Engineer: What is the target?

Analyst: A bacterial STAS/SEC14 domain-containing protein, possibly just one domain of it. The site spans helices and loops rich in aromatic side chains.

Engineer: The target sequence is MTIIFKEIEIVEEGKLIHLTIAGKLEKEDYDIFAPKIDQQIKQYGKINLLVELIDFHGWTAGAAWEDTKLGVRHFNDIERLAIVGDKTWEKGMAYFSKAFTLAKVRYFDISERDEAEAWIREAQ

The starting minibinder is SNDDDEAAARRAALRRALETVAEFIEYMRRAARRAAAGEEADEDGGFGDIDFGFMGFDPRDDDLYEFIREGEEYVREQRRRLAAAEQ

A model of the two together, with the target as the first chain:
């Protein structure tokens, strides 16, 4: 029997939001972090988003839809989006994100976390 | 004016994003219909490179049909609002 650990952590630093997500993204998870993104965009106009995926197991269909709506709602409100995770998800995550936002999107391996932070902070 | 140009550019970009969403929903609808019919995946009929497997959901999931219905309504509503803003 496999126990899946679920954790969502949000750190706000001015116009930077750093999301750390472990496990599988579900529709209800967007009730936690989407309002924070909406609020930061309202306050700063344009934000940067660093999404760190730890032991990531993908999305439910509901989560994917919530992510799509969030992306379209804020299609021009994110300057840089850095996604950190293992290589399994790189192509799908980068492609899907670019389809629904004007942000500059880059995917970084877990070993490149420092590079991701440096790249995201260049836009701060 | 520059403000009018920027607003037009933003609307054009949003329109393109909505086209991509509509294509994604149509692809999901076709995949769900094939799965429900017991058919194999369409070798040539995909939405570009997107493979549902990379997203971690099952196209035969009951939530997927509700997702598709809500997505189609969302796209129609957003297009209607966008068209009204261009009047």
């Amino acid at each position: 029997m496999t126990i899946i650990f679920k954790e969502i952590e949000i750190v706000e630093e001015g116009k930077l939001i750093h999301l750390t997500i472990a496990g599988k993204l579900e529709k209800e998870d967007y009730d936690i972090f989407a309002p924070k993104i909406d609020q930061q965009i309202k306050q700063y106009g344009k934000i940067n988003l660093l999404v760190e995926l730890i032991d990531f197991h993908g999305w439910t269909a509901g989560a994917a839809w919530e992510d799509t709506k969030l992306g379209v709602r804020h299609f021009n409100d994110i300057e840089r989006l850095a996604i950190v995770g293992d290589k399994t998800w790189e192509k799908g995550m980068a492609y899907f994100s670019k389809a629904f936002t004007l942000a500059k999107v880059r995917y970084f391996d877990i070993s490149e976390r420092d590079e991701a932070e440096a790249w995201i902070r260049e836009a701060q | 004016s520059n403000d009018d140009d920027e607003a037009a550019a933003r609307r054009a970009a949003l329109r393109r994003a909505l086209e991509t969403v509509a294509e994604f929903i149509e692809y999901m609808r076709r995949a769900a219909r094939r799965a429900a019919a017991g058919e194999e995946a369409d070798e040539d009929g995909g939405f570009g490179d997107i493979d549902f497997g990379f997203m971690g959901f099952d196209p035969r999931d009951d939530d997927l049909y509700e997702f598709i219905r809500e997505g189609e309504e969302y796209v129609r509503e957003q297009r209607r609002r966008l068209a009204a803003a261009e009047q």

Analyst: Two binder helices and the loop between them face the site. All structures and binding changes here are computed, with none confirmed by measurement.

Engineer: Each variant builds on the best design so far. What happens to affinity with glycine 71 to methionine?

Analyst: Predicted affinity falls. The binder's Gly71 grazes target Trp65, and the variant has no reliable pose. A side chain may crowd this spot.

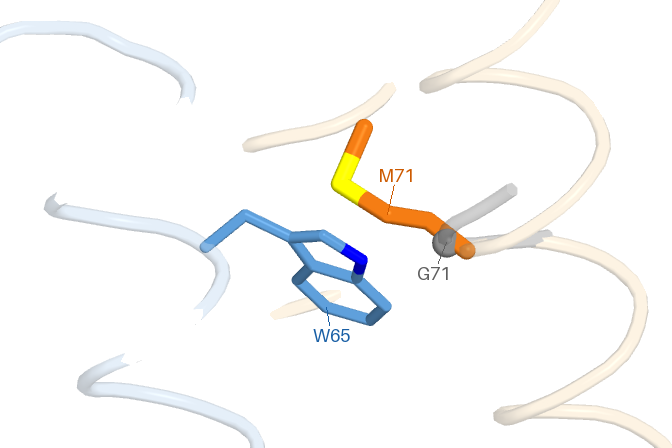
Glycine 71 to methionine near target Trp65, with the old side chain gray, the new orange and target residues blue. These views use one predicted model apiece and draw its polar contacts as dashes; a bond that most other predictions lack is treated as absent in the text.

Engineer: Is the target bound less tightly after phenylalanine 54 to proline?

Analyst: Yes, less tightly, by prediction. The binder's Phe54 lies against target Gly92 and Phe96. Proline leaves the pose uncertain, perhaps by constraining the loop backbone.

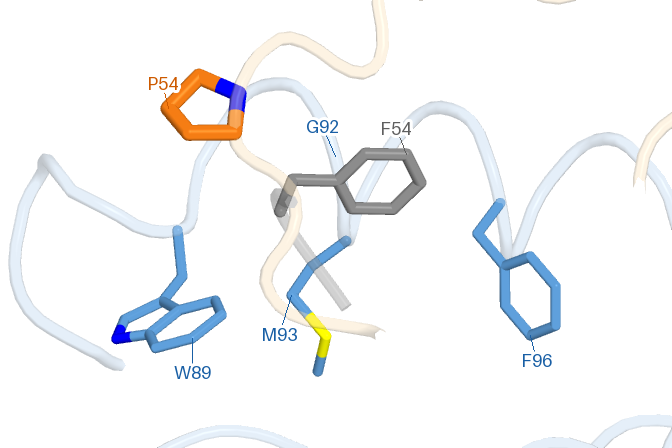
Phenylalanine 54 to proline, overlaid on the earlier pose, near target Gly92 and Phe96.

Engineer: How do leucine 14 to tyrosine, leucine 64 to valine and phenylalanine 67 to lysine together affect binding?

Analyst: Negatively, the predictions suggest. The original residues touch target Phe75, Ala61, and Ala61 plus Trp65, respectively. No dependable pose emerges. Lysine may suit that nonpolar patch poorly, but no mutation is isolated.

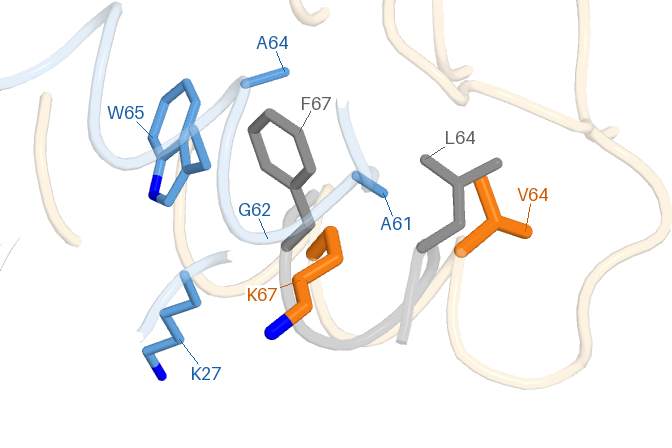
Phenylalanine 67 to lysine and leucine 64 to valine near target Ala61 and Trp65.

Engineer: Would alanine 17 to isoleucine raise or lower binding?

Analyst: Raise predicted binding greatly. In the binder's first helix, Ala17 makes no lasting contact, whereas isoleucine reaches target Phe75 and Phe100, probably filling a hydrophobic gap. Although binder Ala13 loses Phe75, this becomes the best design so far.

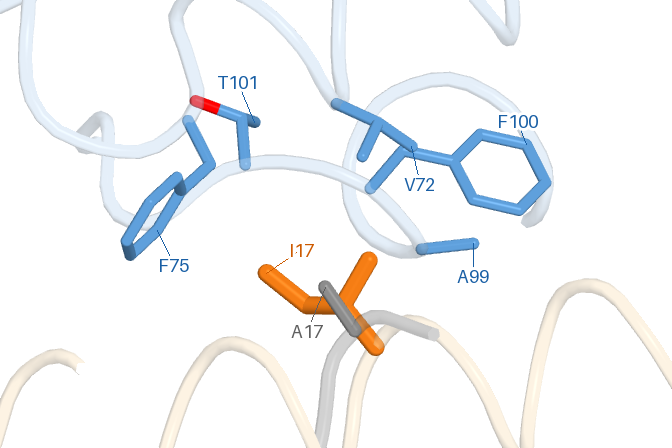
Alanine 17 to isoleucine near target Phe75 and Phe100.

Engineer: Does the glutamate 70 to aspartate variant bind weaker or stronger?

Analyst: Probably neither; predicted binding is roughly equal. In the second helix, binder Glu70 packs against target Trp65 and hydrogen-bonds to it. The shorter aspartate only brushes it, so that bond seems dispensable. Glutamate stays.

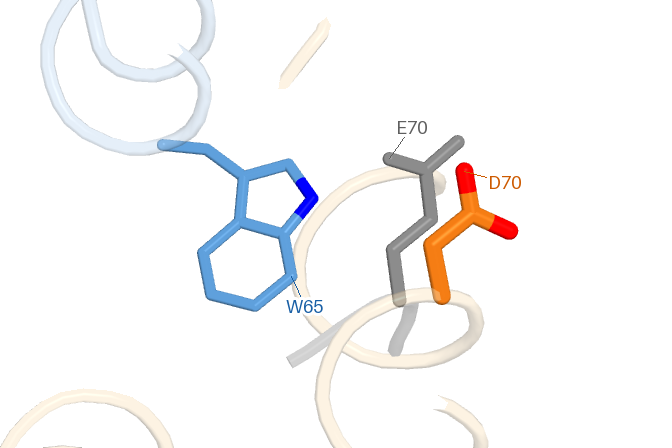
Glutamate 70 to aspartate near target Trp65.

Engineer: What happens with isoleucine 17 to glutamine, phenylalanine 57 to tyrosine and tyrosine 74 to glutamine?

Analyst: Predicted affinity falls sharply, with no convincing pose. Binder Ile17 meets target Phe75 and Phe100; binder Phe57 meets Thr60, Ala61 and Ala64; binder Tyr74 meets Trp65, Lys69 and Val72. Making all three more polar plausibly undermines hydrophobic packing.

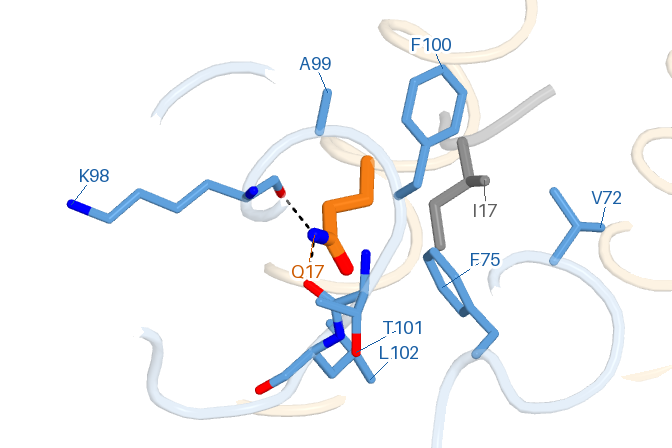
Isoleucine 17 to glutamine near target Phe75 and Phe100.

Engineer: Is binding less tight after phenylalanine 54 to threonine, aspartate 63 to methionine and glycine 71 to valine?

Analyst: Yes, much less tight in the prediction, and the pose is unresolved. Beforehand, binder Phe54 touches target Lys91 and Gly92, while the other two skim Gly62 and Trp65. Crowding at binder position 71 is again possible, though unproven.

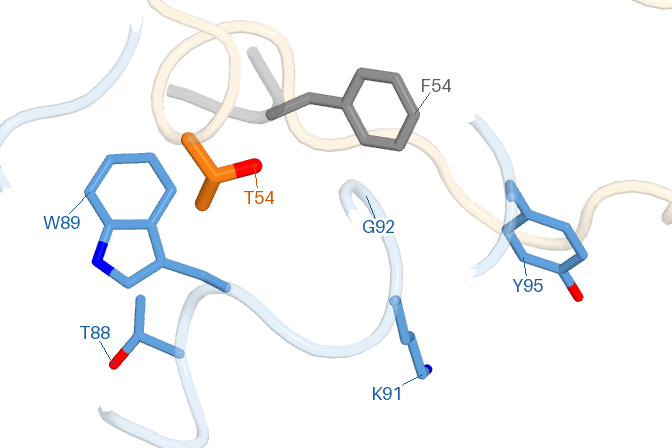
Phenylalanine 54 to threonine near target Lys91 and Gly92.

Engineer: What is the impact of valine 21 to tryptophan with glutamate 70 to leucine?

Analyst: Strongly negative, by prediction, with no trustworthy pose. Binder Val21 nestles among target Trp65, Thr68 and Phe100, where tryptophan may be too bulky. Leucine also cannot make glutamate's hydrogen bond to Trp65, so either mutation could contribute.

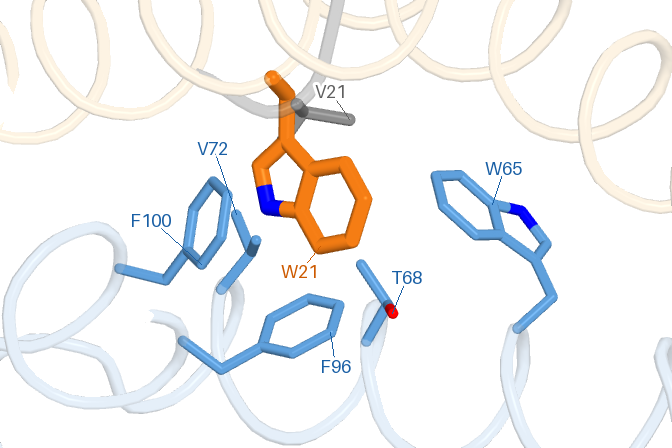
Valine 21 to tryptophan near target Trp65, Thr68 and Phe100.

Engineer: Should aspartate 51 to glutamate raise or lower binding?

Analyst: Neither; predicted binding is about unchanged. Both acids sit in the binder's loop without steadily touching the target. Aspartate stays.

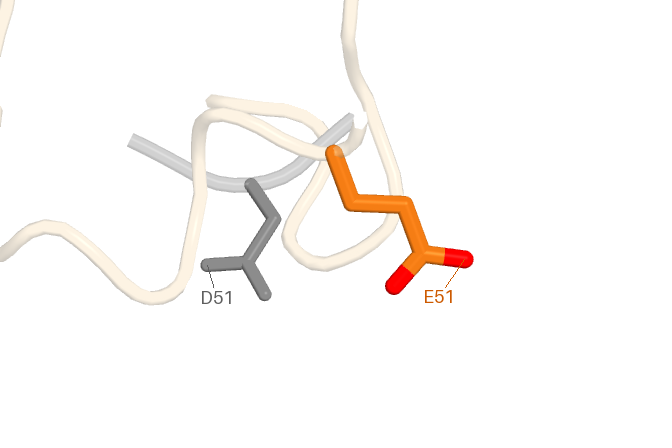
Aspartate 51 to glutamate, with the old binder overlaid on the new pose and no target residue close enough to draw.

Engineer: Is the variant with phenylalanine 24 to leucine and aspartate 63 to glutamate weaker or stronger?

Analyst: Roughly equal, as modelled. Binder Leu24 keeps target Phe96 and adds Phe100. Where aspartate grazes target Gly62, glutamate hydrogen-bonds to Thr60 and the Gly62 backbone. Binder Phe67 gains target Ala64, while binder Tyr74 loses Lys69. The extra contacts bring no clear benefit, and neither mutation is kept.

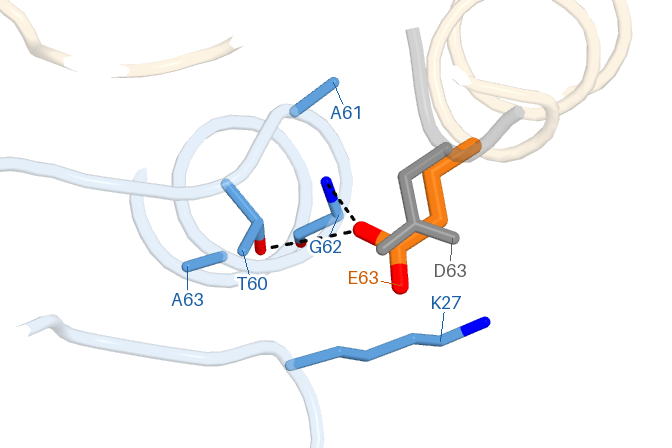
Aspartate 63 to glutamate near target Thr60, Ala61 and Gly62.

Engineer: What happens with alanine 13 to lysine, leucine 14 to tyrosine and aspartate 63 to proline?

Analyst: Computed affinity falls. Binder Lys13 retains target Leu102, binder Tyr14 adds Val72 to Phe75, and proline loses a faint touch on target Gly62. These contacts don't explain the drop.

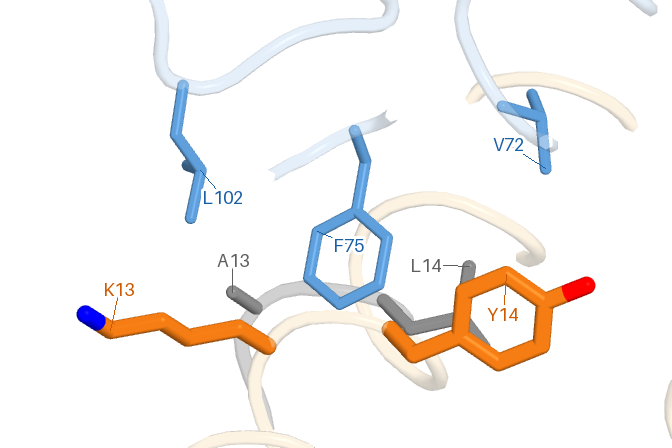
Leucine 14 to tyrosine and alanine 13 to lysine near target Val72, Phe75 and Leu102.

Engineer: Is the target held less tightly after threonine 20 to asparagine and methionine 55 to phenylalanine?

Analyst: No, more tightly, the predictions say. Binder Asn20 keeps target Phe100, and its amide adds a hydrogen bond to the Ala99 backbone. Binder Phe55 meets target Trp59 and Phe96 as methionine does, perhaps fitting those rings better, though a backbone bond to Trp59 goes. Binder Ile17 gains target Val72, and binder Phe47 gains Ala99 and Phe100. Both mutations carry forward, sharing the credit.

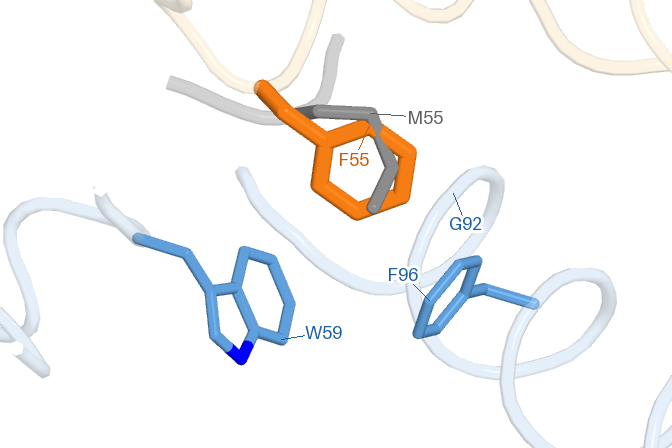
Methionine 55 to phenylalanine near target Trp59 and Phe96.

Engineer: On this background, what is the impact of glutamate 70 to aspartate?

Analyst: Negligible, by prediction. The hydrogen bond to target Trp65 disappears again, and a few packing contacts shift elsewhere. Glutamate remains.

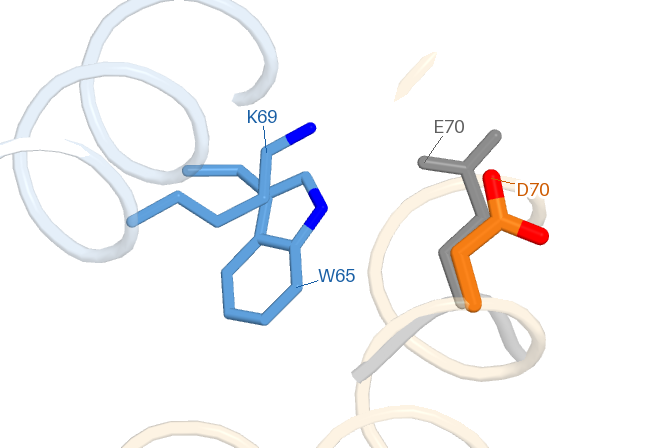
Glutamate 70 to aspartate near target Trp65 and Lys69.

Engineer: Would aspartate 63 to asparagine raise or lower binding?

Analyst: Neither is expected. Binder Asp63 now rests against target Ala61 and Gly62. Asparagine lets go, but binder Asp62 picks up the Ala61 backbone, possibly compensating. Aspartate stays.

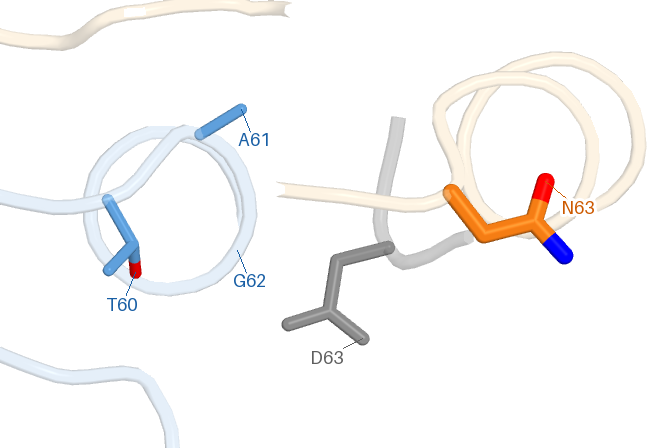
Aspartate 63 to asparagine near target Ala61 and Gly62.

Engineer: Do isoleucine 17 to alanine, asparagine 20 to threonine and tyrosine 74 to phenylalanine make binding weaker or stronger?

Analyst: Far weaker, as predicted here. Binder Ile17 contacts target Val72, Phe75, Phe100 and Thr101, while alanine only skims Ala99 and Phe100. Threonine loses the bond to target Ala99, and binder Phe24 and Phe47 lose Phe100. Binder Phe74 preserves tyrosine's contacts, so the two reversions seem likelier causes.

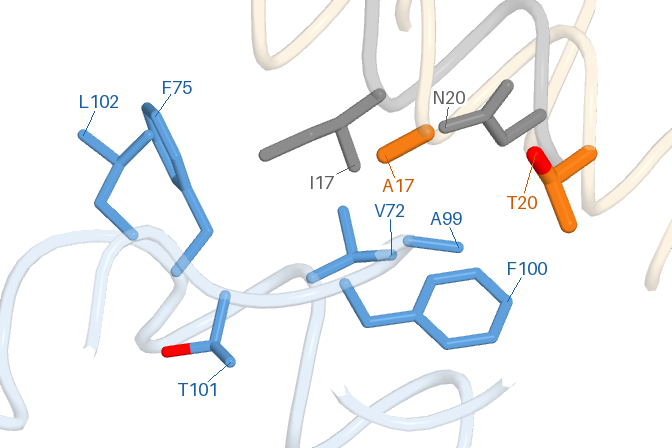
Isoleucine 17 to alanine and asparagine 20 to threonine near target Phe75, Ala99 and Phe100.

Engineer: What happens with phenylalanine 54 to aspartate, leucine 64 to isoleucine and phenylalanine 67 to tyrosine?

Analyst: Predicted affinity rises, and all three are kept. Binder Asp54 retains target Trp89 but loses Gly92, and binder Ile64 still touches Ala61. Binder Tyr67 extends from target Trp65 to Lys27, Ala61 and Gly62, its hydroxyl perhaps suiting that more polar edge. The binder's loop sheds two packing contacts but gains backbone hydrogen bonds to target Trp59 and a salt bridge from Asp58 to target Lys24. No single mutation can be credited.

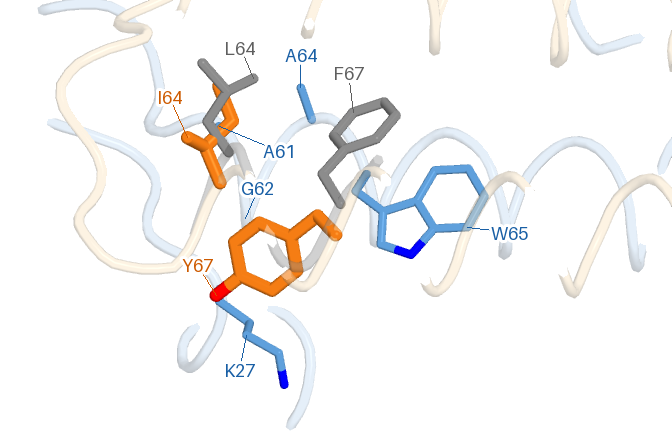
Phenylalanine 67 to tyrosine and leucine 64 to isoleucine near target Lys27, Ala61 and Trp65.

Engineer: Which design is best overall?

Analyst: That last variant, predicted to bind far better than the start, with a confidently modelled interface: SNDDDEAAARRAALRRILENVAEFIEYMRRAARRAAAGEEADEDGGFGDIDFGDFGFDPRDDDIYEYIREGEEYVREQRRRLAAAEQ

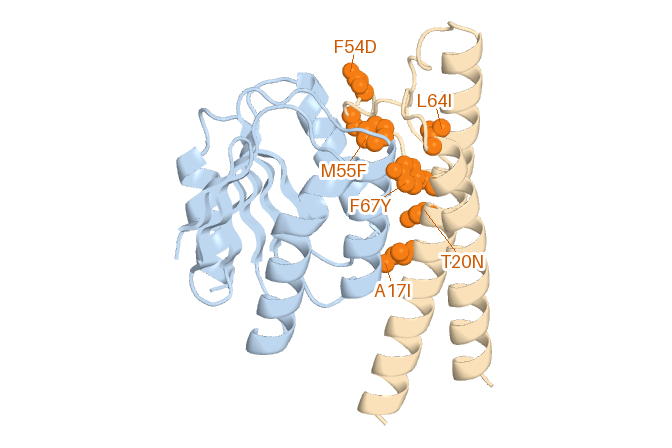
The final complex, with the target pale blue, the binder pale orange and side chains that differ from the start as orange spheres.

Engineer: So what does this target want from a binder?

Analyst: The predictions favor hydrophobic packing on its aromatic residues, edged with polar contacts. The clearest gain is isoleucine at binder position 17, against target Phe75 and Phe100. Nearby, the best design uses compact Val21, nonpolar Phe24 and Asn20, whose amide reaches the target backbone.

In the binder's loop, Phe47, Phe52 and Phe55 surround target Phe96, the backbone pairs with target Trp59, and acidic Asp58 meets target Lys24. Binder Tyr67 and Tyr74 cover target Trp65. Similar side chains swap with little effect at binder positions 51, 63 and 70.

The predictions disfavor proline at binder position 54 and enlarging Gly71. On evidence partly from combined mutations, they also argue against a small or polar residue at 17, tryptophan at 21, lysine at 67 and tyrosine at 14.